Engineer: The target is U6 snRNA-associated Sm-like protein LSm3 from Hanseniaspora, possibly just one domain of it, and the binder is a nanobody.

Target: MSNNHTLDKKKNDLVPLDTLRLNLDMPVTVKLRDCRELRGTLQAFDNHCNLVLSDCVETVFKINDETDKIEILESNESEMLVVRGDNVLLLTT

Starting nanobody: QVQLQESGGGLVQAGGSLRLSCAASGSILSDYHATWYRQAPGKQREWVATMSDDGSPFYASSVEGRFTLSRDNAKNTVYLQMNSLKPEDTAVYYCNLWDDKVSYWGQGTQVTVSS

Here is the predicted structure of the unmutated complex.
């Protein structure tokens, strides 16, 4: 009988709903799966972790193919963004 | 050229109901997010509710349970049903149709809730 345990694994692929609730009306940073990072105020969320952010700054990153270094490709401001929950990698405050 | 026409505002007693409409022309409404904002005199503009382009609704905590978004794609119109109105809901309500590239605004419709 073999036991395949993975200790220290956390469910970091999903943002818990309780964390979202605690951060309503607060600035958050959201890292997205498509090489974008958002900074904005968390206005709303649903049970699928879809988010509504306000007063957002979006940073788009690129990996330089020659150096493997992360570079900022562009930075955009938006008054409001809807973020799909399945695109959210990490939320920090 | 996209144009938005808000309607349905007016004067109502506290506890009453109104339905706001935002009719779009020159664009397909379901290609965009639709947001209602409101602004009372001397106050900052306040987010009220957003319907995402996939039809999912989101509400500010101050209106959740009282306000309901809906959309009629055949009429190219989004609605805000406002129930259990309070004097603090008094404001000009604006419809905003937007995506990652563009943002269109209506002229606003006045909602006044008397006590």
């Amino acid at each position: 009988m073999s036991n395949n345990h993975t200790l220290d694994k956390k469910k970091n692929d999903l943002v818990p709903l309780d964390t979202l609730r605690l951060n309503l009306d607060m600035p958050v940073t959201v890292k997205l799966r498509d090489c974008r990072e958002l900074r904005g105020t968390l206005q709303a969320f649903d049970n699928h972790c879809n988010l509504v952010l306000s007063d957002c700054v979006e940073t788009v990153f690129k990996i330089n193919d020659e150096t493997d270094k992360i570079e900022i490709l562009e930075s955009n401001e938006s008054e409001m963004l809807v973020v799909r929950g399945d695109n959210v990698l990490l939320l920090t405050t | 050229q996209v144009q938005l026409q808000e309607s349905g505002g007016g004067l109502v007693q506290a506890g009453g109901s109104l339905r706001l409409s935002c009719a779009a022309s020159g664009s397909i409404l379901s290609d965009y997010h639709a947001t209602w904002y409101r602004q009372a005199p001397g106050k900052q503009r306040e987010w009220v509710a957003t319907m995402s382009d996939d039809g999912s609704p989101f509400y500010a905590s101050s209106v959740e349970g009282r306000f309901t978004l809906s959309r009629d794609n055949a009429k190219n119109t989004v609605y805000l049903q406002m129930n259990s109105l309070k004097p603090e809901d008094t404001a000009v309500y604006y419809c905003n149709l937007w995506d990652d590239k563009v943002s269109y605004w209506g002229q606003g419709t006045q909602v006044t809730v008397s006590s």

Numbering is sequential along each chain, with no antibody scheme. Where is the site?

Analyst: Mostly on the target's strands, around residues 43 to 52 and 80 to 84. Every structure and binding effect here is computed, not measured. The starting nanobody, our first baseline, has no reliable pose.

Engineer: Is D54Y/F58I, both in CDR2, likely to gain or lose affinity?

Analyst: Likely to lose it. The variant trades an acid for an aromatic ring and a ring for a branched chain. Neither design docks convincingly, so contacts cannot explain the loss.

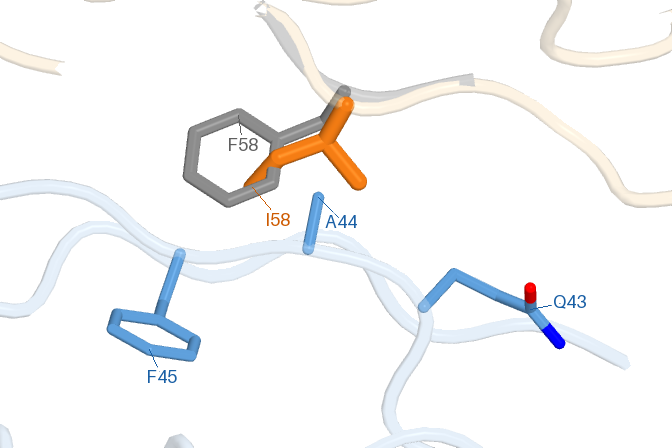
F58I near target Gln43, Ala44 and Phe45, with the old binder laid onto the new pose; old side chains are gray, new ones orange and target residues blue. These views use one predicted model apiece and draw its polar contacts as dashes; a bond that most other predictions lack is treated as absent in the text.

Engineer: If D54V/F58L were the only difference, would binding stay the same?

Analyst: No, it is predicted to decrease. Both positions become aliphatic, and again there is no dependable pose to interpret.

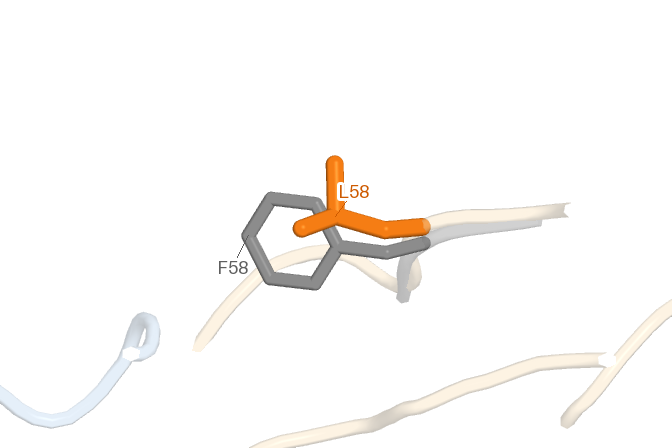
F58L, with the old binder laid onto the new pose and no target residue close enough to draw.

Engineer: Should I expect D54E to leave binding intact, or change it?

Analyst: Expect a change for the better. A pose emerges, with binder Glu54 forming a salt bridge to Arg84 in a target loop. Glutamate keeps aspartate's charge and adds one carbon, which probably supplies the reach. This becomes the baseline.

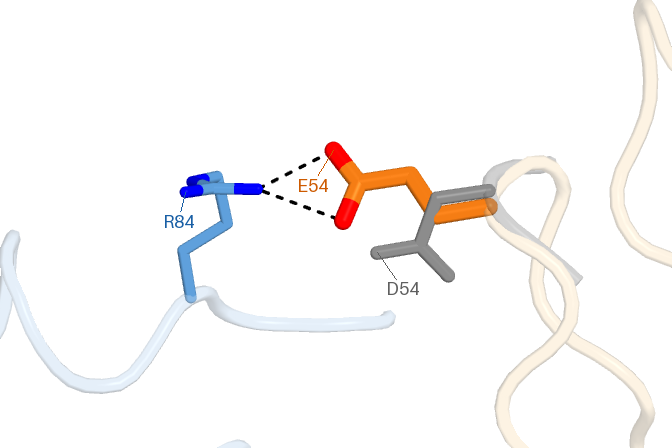
D54E beside target Arg84.

Engineer: Is affinity likely to rise or fall with T35V/S52N?

Analyst: Likely to fall sharply. Binder Thr35 in CDR1 grazes target Met80, and binder Ser52 in CDR2 grazes target Val82. The variant has no trustworthy pose. A larger polar amide may sit poorly beside valine, but either mutation could be responsible.

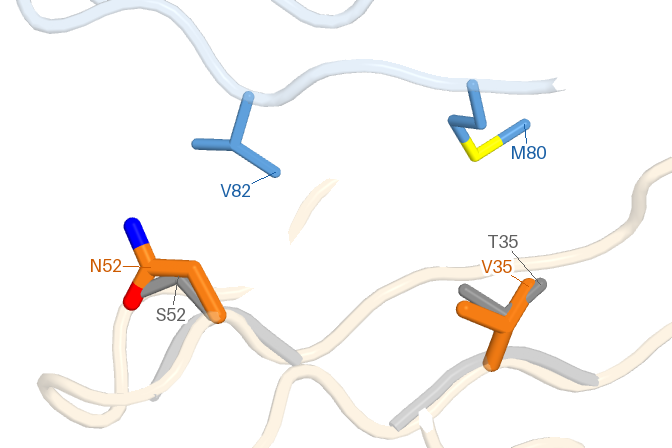
T35V/S52N near target Met80 and Val82, with the variant laid onto the earlier pose.

Engineer: With only I28T/T50I changed, would binding hold?

Analyst: It is predicted to increase. Binder position 28 in CDR1 makes no consistent contact either way. In CDR2, Thr50 only brushes target Met80 and Val82, whereas Ile50 rests against target Val52. Nearby, framework Trp47 gains a hydrogen bond to target Gln43, and binder Tyr37 loses contact with Met80. Replacing a hydroxyl with hydrocarbon on this greasy patch is the plausible cause, though it is not isolated. Both mutations carry forward.

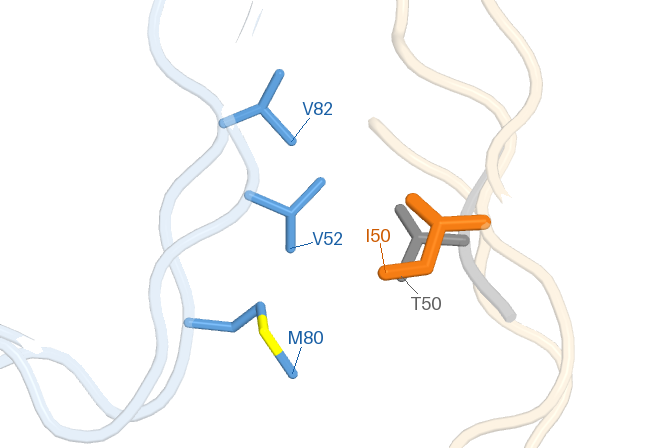
T50I among target Val52, Met80 and Val82.

Engineer: Should I expect S56R/F58Y, in CDR2, to change binding?

Analyst: Yes, much for the worse in the prediction, and the pose becomes uncertain. Binder Phe58 lies across target Ala44, Phe45, Asp46, Asn50 and Val52, while binder Ser56 skims Asp46 and Asn50. Arginine might seem suited to that aspartate, but its bulk, or tyrosine's hydroxyl, may disturb the ring's seating.

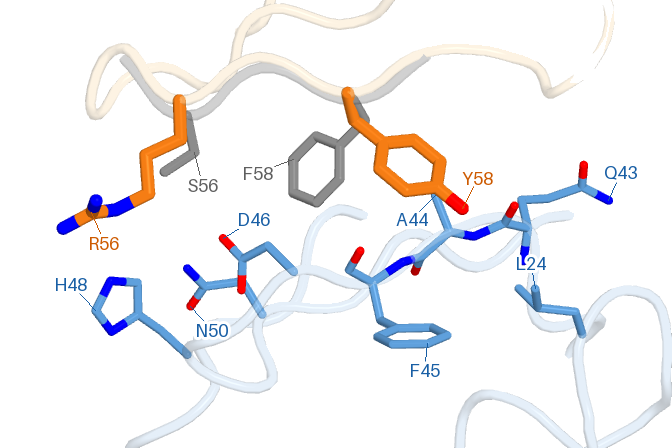
S56R/F58Y near target Ala44, Phe45, Asp46 and Asn50, with the variant laid onto the earlier pose.

Engineer: Is S56N/D100K likely to gain or lose affinity?

Analyst: Likely to gain it. Binder Asn56 touches target Asp46 and Asn50 as lightly as serine does. In CDR3, Asp100 has no stable partner, but Lys100 forms a salt bridge with target Glu58 and lies against target Leu81, despite the like charge of target Arg36 close by. Lysine's charged tip and hydrocarbon stem suit that pair, so it probably drives the gain, though the mutations come together. Both join the baseline.

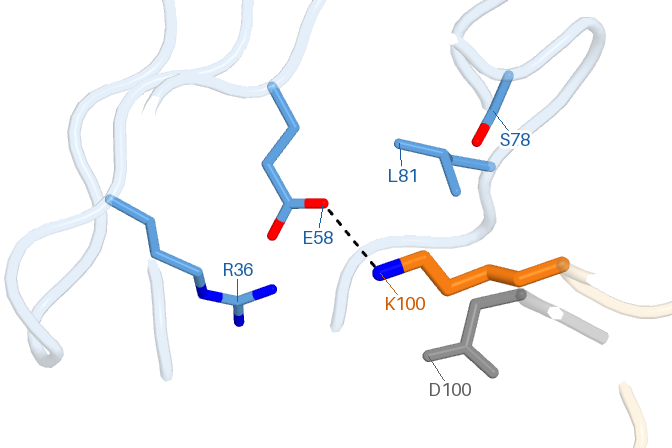
D100K among target Arg36, Glu58, Ser78 and Leu81.

Engineer: If I50M were the only difference, would binding stay the same?

Analyst: No, it is predicted to drop steeply. Binder Met50 keeps isoleucine's contact with target Val52 and adds Val82. However, binder Phe58 loses target Asn50, and binder Lys100 loses target Leu81. The longer, flexible chain seems to gain locally at its neighbours' expense.

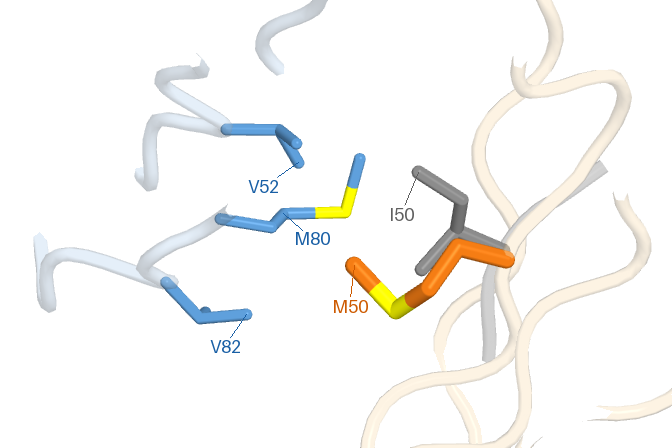
I50M among target Val52, Met80 and Val82.

Engineer: Should E54N leave binding intact?

Analyst: No, expect it to get much worse. Binder Glu54's salt bridge to target Arg84 dwindles to a faint touch. Asparagine is neutral and shorter. Since aspartate also does less well than glutamate, this position appears to need both charge and length.

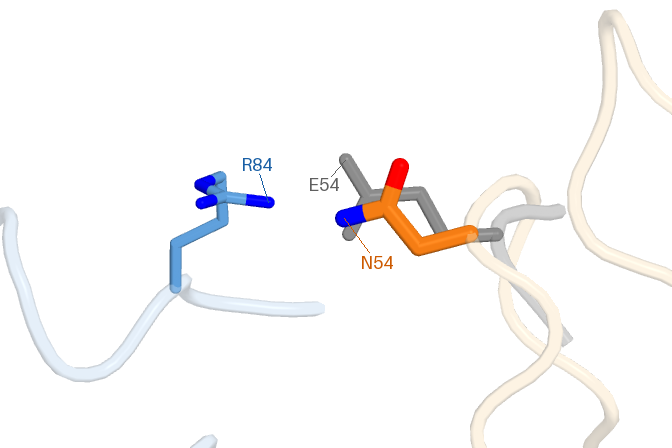
E54N beside target Arg84.

Engineer: Which way is affinity likely to go with F58N/W98Y?

Analyst: Far down, in the prediction, and the nanobody docks differently. Binder Trp98 in CDR3 covers target Met80, Leu81 and Val82. Tyr98 instead meets target Ser54 and Met80 and hydrogen-bonds to target Asp55. Binder Asn58 leaves phenylalanine's patch for target Val82. Shrinking both large hydrophobic side chains probably undermines the original pose, though their shares cannot be separated.

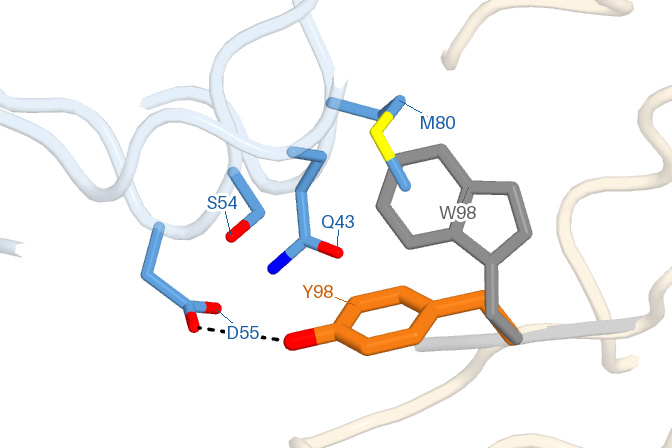
W98Y near target Gln43, Ser54, Asp55 and Met80, with the old binder laid onto the new pose.

Engineer: Would binding stay the same with I50Y alone?

Analyst: No, a large decrease is predicted, with no credible pose. Binder Ile50 fits against target Val52, where a rigid phenol ring is probably too big. Together with methionine, this suggests a space that wants a compact side chain.

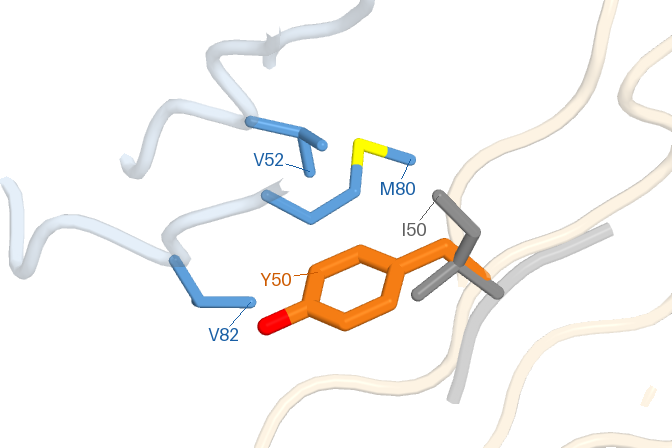
I50Y near target Val52, Met80 and Val82, with the variant laid onto the earlier pose.

Engineer: Should I expect S52T/F58I to preserve binding or change it?

Analyst: Expect it to be far worse, with the docking unresolved. Threonine adds a methyl where binder Ser52 just reaches target Val82. Isoleucine lacks the flat face that binder Phe58 spreads over the target's Ala44 to Asp46 stretch. The ring seems the bigger loss, but that is an inference.

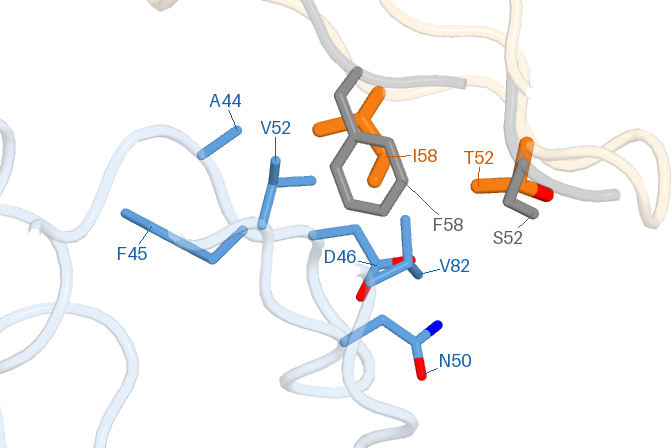
S52T/F58I near target Ala44, Phe45, Asp46, Asn50, Val52 and Val82.

Engineer: Is S52I/F58V likely to gain or lose affinity?

Analyst: Likely to lose a great deal, and no pose is convincing. Isoleucine at binder position 52 offers hydrocarbon to target Val82 but may crowd it, while valine at 58 could cover little of phenylalanine's footprint.

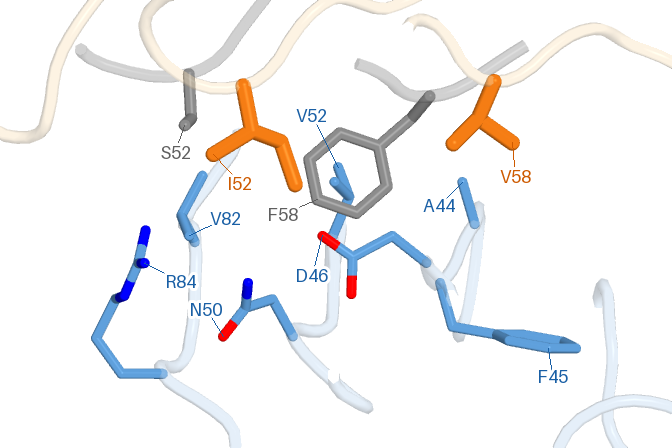
S52I/F58V near target Phe45, Asp46, Val52, Val82 and Arg84.

Engineer: If only I50S/K100F differed, would binding hold?

Analyst: No, it is predicted to fall heavily, leaving no reliable pose. Serine is small and polar where binder Ile50 meets target Val52. Phenylalanine could in principle touch target Leu81, but cannot replace binder Lys100's salt bridge to target Glu58. Either loss could matter.

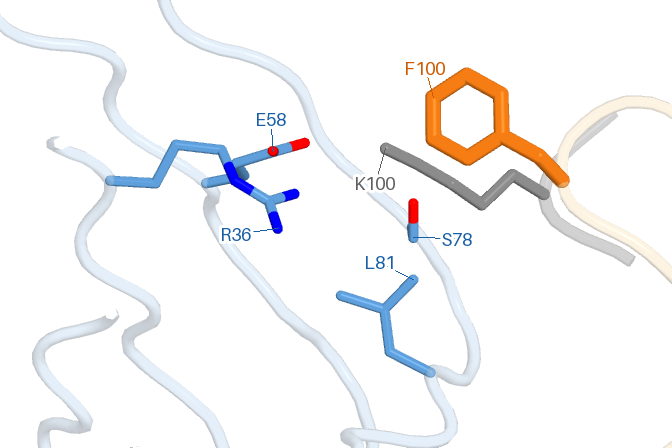
K100F near target Arg36, Glu58, Ser78 and Leu81, with the variant laid onto the earlier pose.

Engineer: Should I expect N56S/F58Y to change binding?

Analyst: Yes, the predicted change is a large one for the worse. The pose shifts, and binder position 56 loses its light touch on target Asp46 and Asn50. Binder Tyr58 retains most of phenylalanine's contacts and hydrogen-bonds to Asp46, but loses Asn50. Binder Ile50 picks up target Met80. Serine at 56 is tolerated in earlier baselines, so suspicion falls on the hydroxyl at 58, whose new bond may pull the interface out of place.

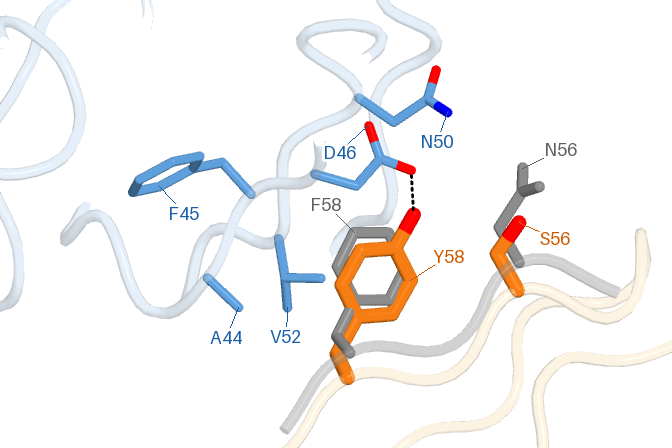
N56S/F58Y near target Ala44, Phe45, Asp46, Asn50 and Val52.

Engineer: Is affinity likely to rise or fall with H33F/F58I?

Analyst: Likely to fall a long way, with no settled pose. Binder His33 in CDR1 leans on target Val82, which phenylalanine might also do. But binder position 58 again gives up its ring, so this says little about position 33 itself.

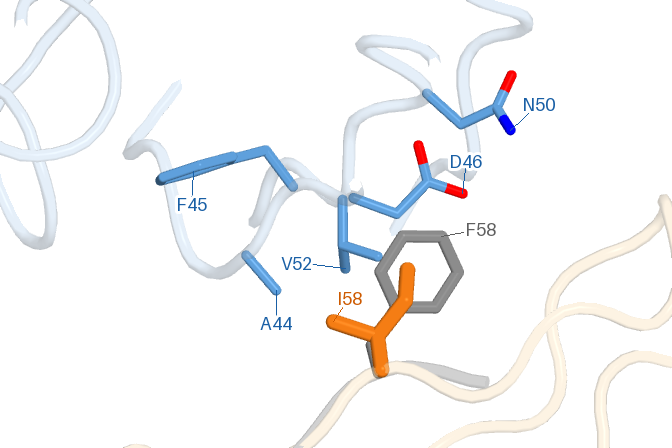
F58I near target Ala44, Phe45, Asp46, Asn50 and Val52, with the variant laid onto the earlier pose.

Engineer: With E54D/K100D as the only difference, would binding stay the same?

Analyst: No, it is predicted to decrease greatly, and the pose is no longer dependable. Both starting aspartates return. Binder Asp54 probably falls short of target Arg84, and binder Asp100 would repel target Glu58, which nearby Arg36 apparently does not make up for.

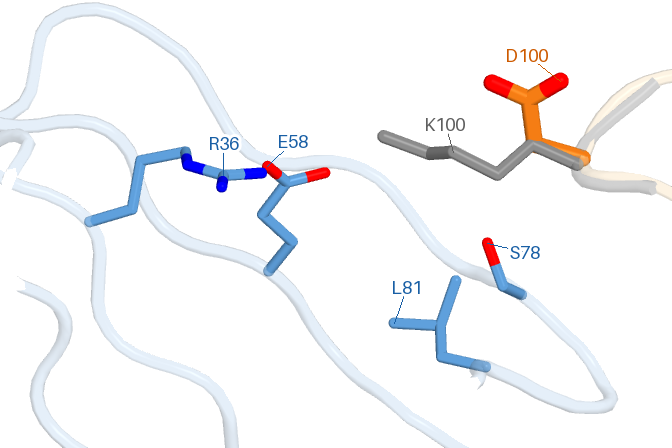
K100D near target Arg36, Glu58, Ser78 and Leu81, with the variant laid onto the earlier pose.

Engineer: Should I expect F58L to leave binding intact?

Analyst: No, expect a much weaker binder with no clear pose. This isolates binder position 58. Leucine is hydrophobic too, so phenylalanine's contact from target Ala44 across to Val52 seems to depend on a broad, flat ring.

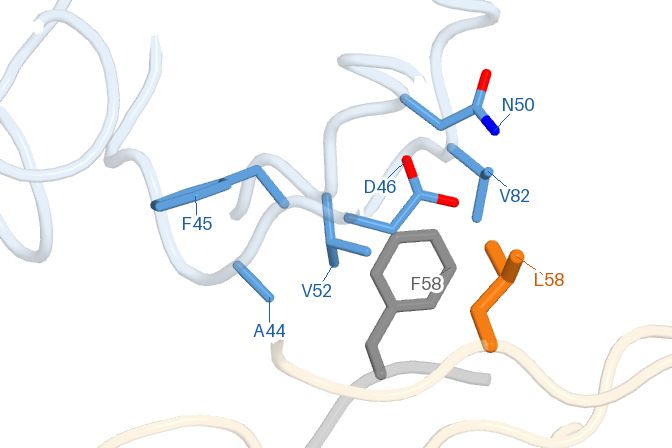
F58L near target Ala44, Phe45, Asp46, Asn50, Val52 and Val82.

Engineer: Which design is best overall?

Analyst: The one carrying I28T/T50I/D54E/S56N/D100K. It is predicted to bind far better than the start, although confidence in its interface is only moderate.

Final nanobody: QVQLQESGGGLVQAGGSLRLSCAASGSTLSDYHATWYRQAPGKQREWVAIMSDEGNPFYASSVEGRFTLSRDNAKNTVYLQMNSLKPEDTAVYYCNLWDKKVSYWGQGTQVTVSS

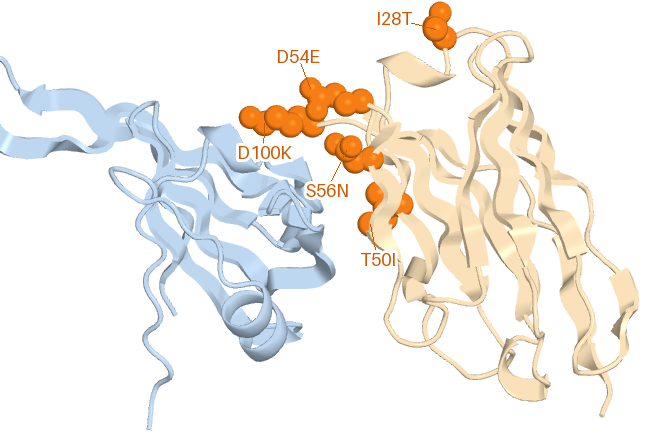
The final complex, with the target pale blue, the binder pale orange and side chains that differ from the start as orange spheres.

Engineer: So what does this target want from a binder?

Analyst: The predictions favor a closely fitted hydrophobic centre with charged partners at its edges. On the binder, that means phenylalanine at 58 over target Ala44 to Asp46, and compact isoleucine at 50 against target Val52. Binder Trp98 covers target Met80 to Val82, His33 rests on Val82, and Trp47 hydrogen-bonds to target Gln43, though none of these three is varied alone. At the edges, they favor glutamate at 54 for target Arg84 and lysine at 100 for target Glu58 and Leu81.

They disfavor longer or bulkier side chains at 50, a shorter or neutral one at 54, and leucine at 58. Every other replacement at 58, and each enlargement of binder Ser52, also fares poorly, though always alongside another mutation. An added contact or hydrogen bond is not predicted to pay when it unseats the rest of the interface.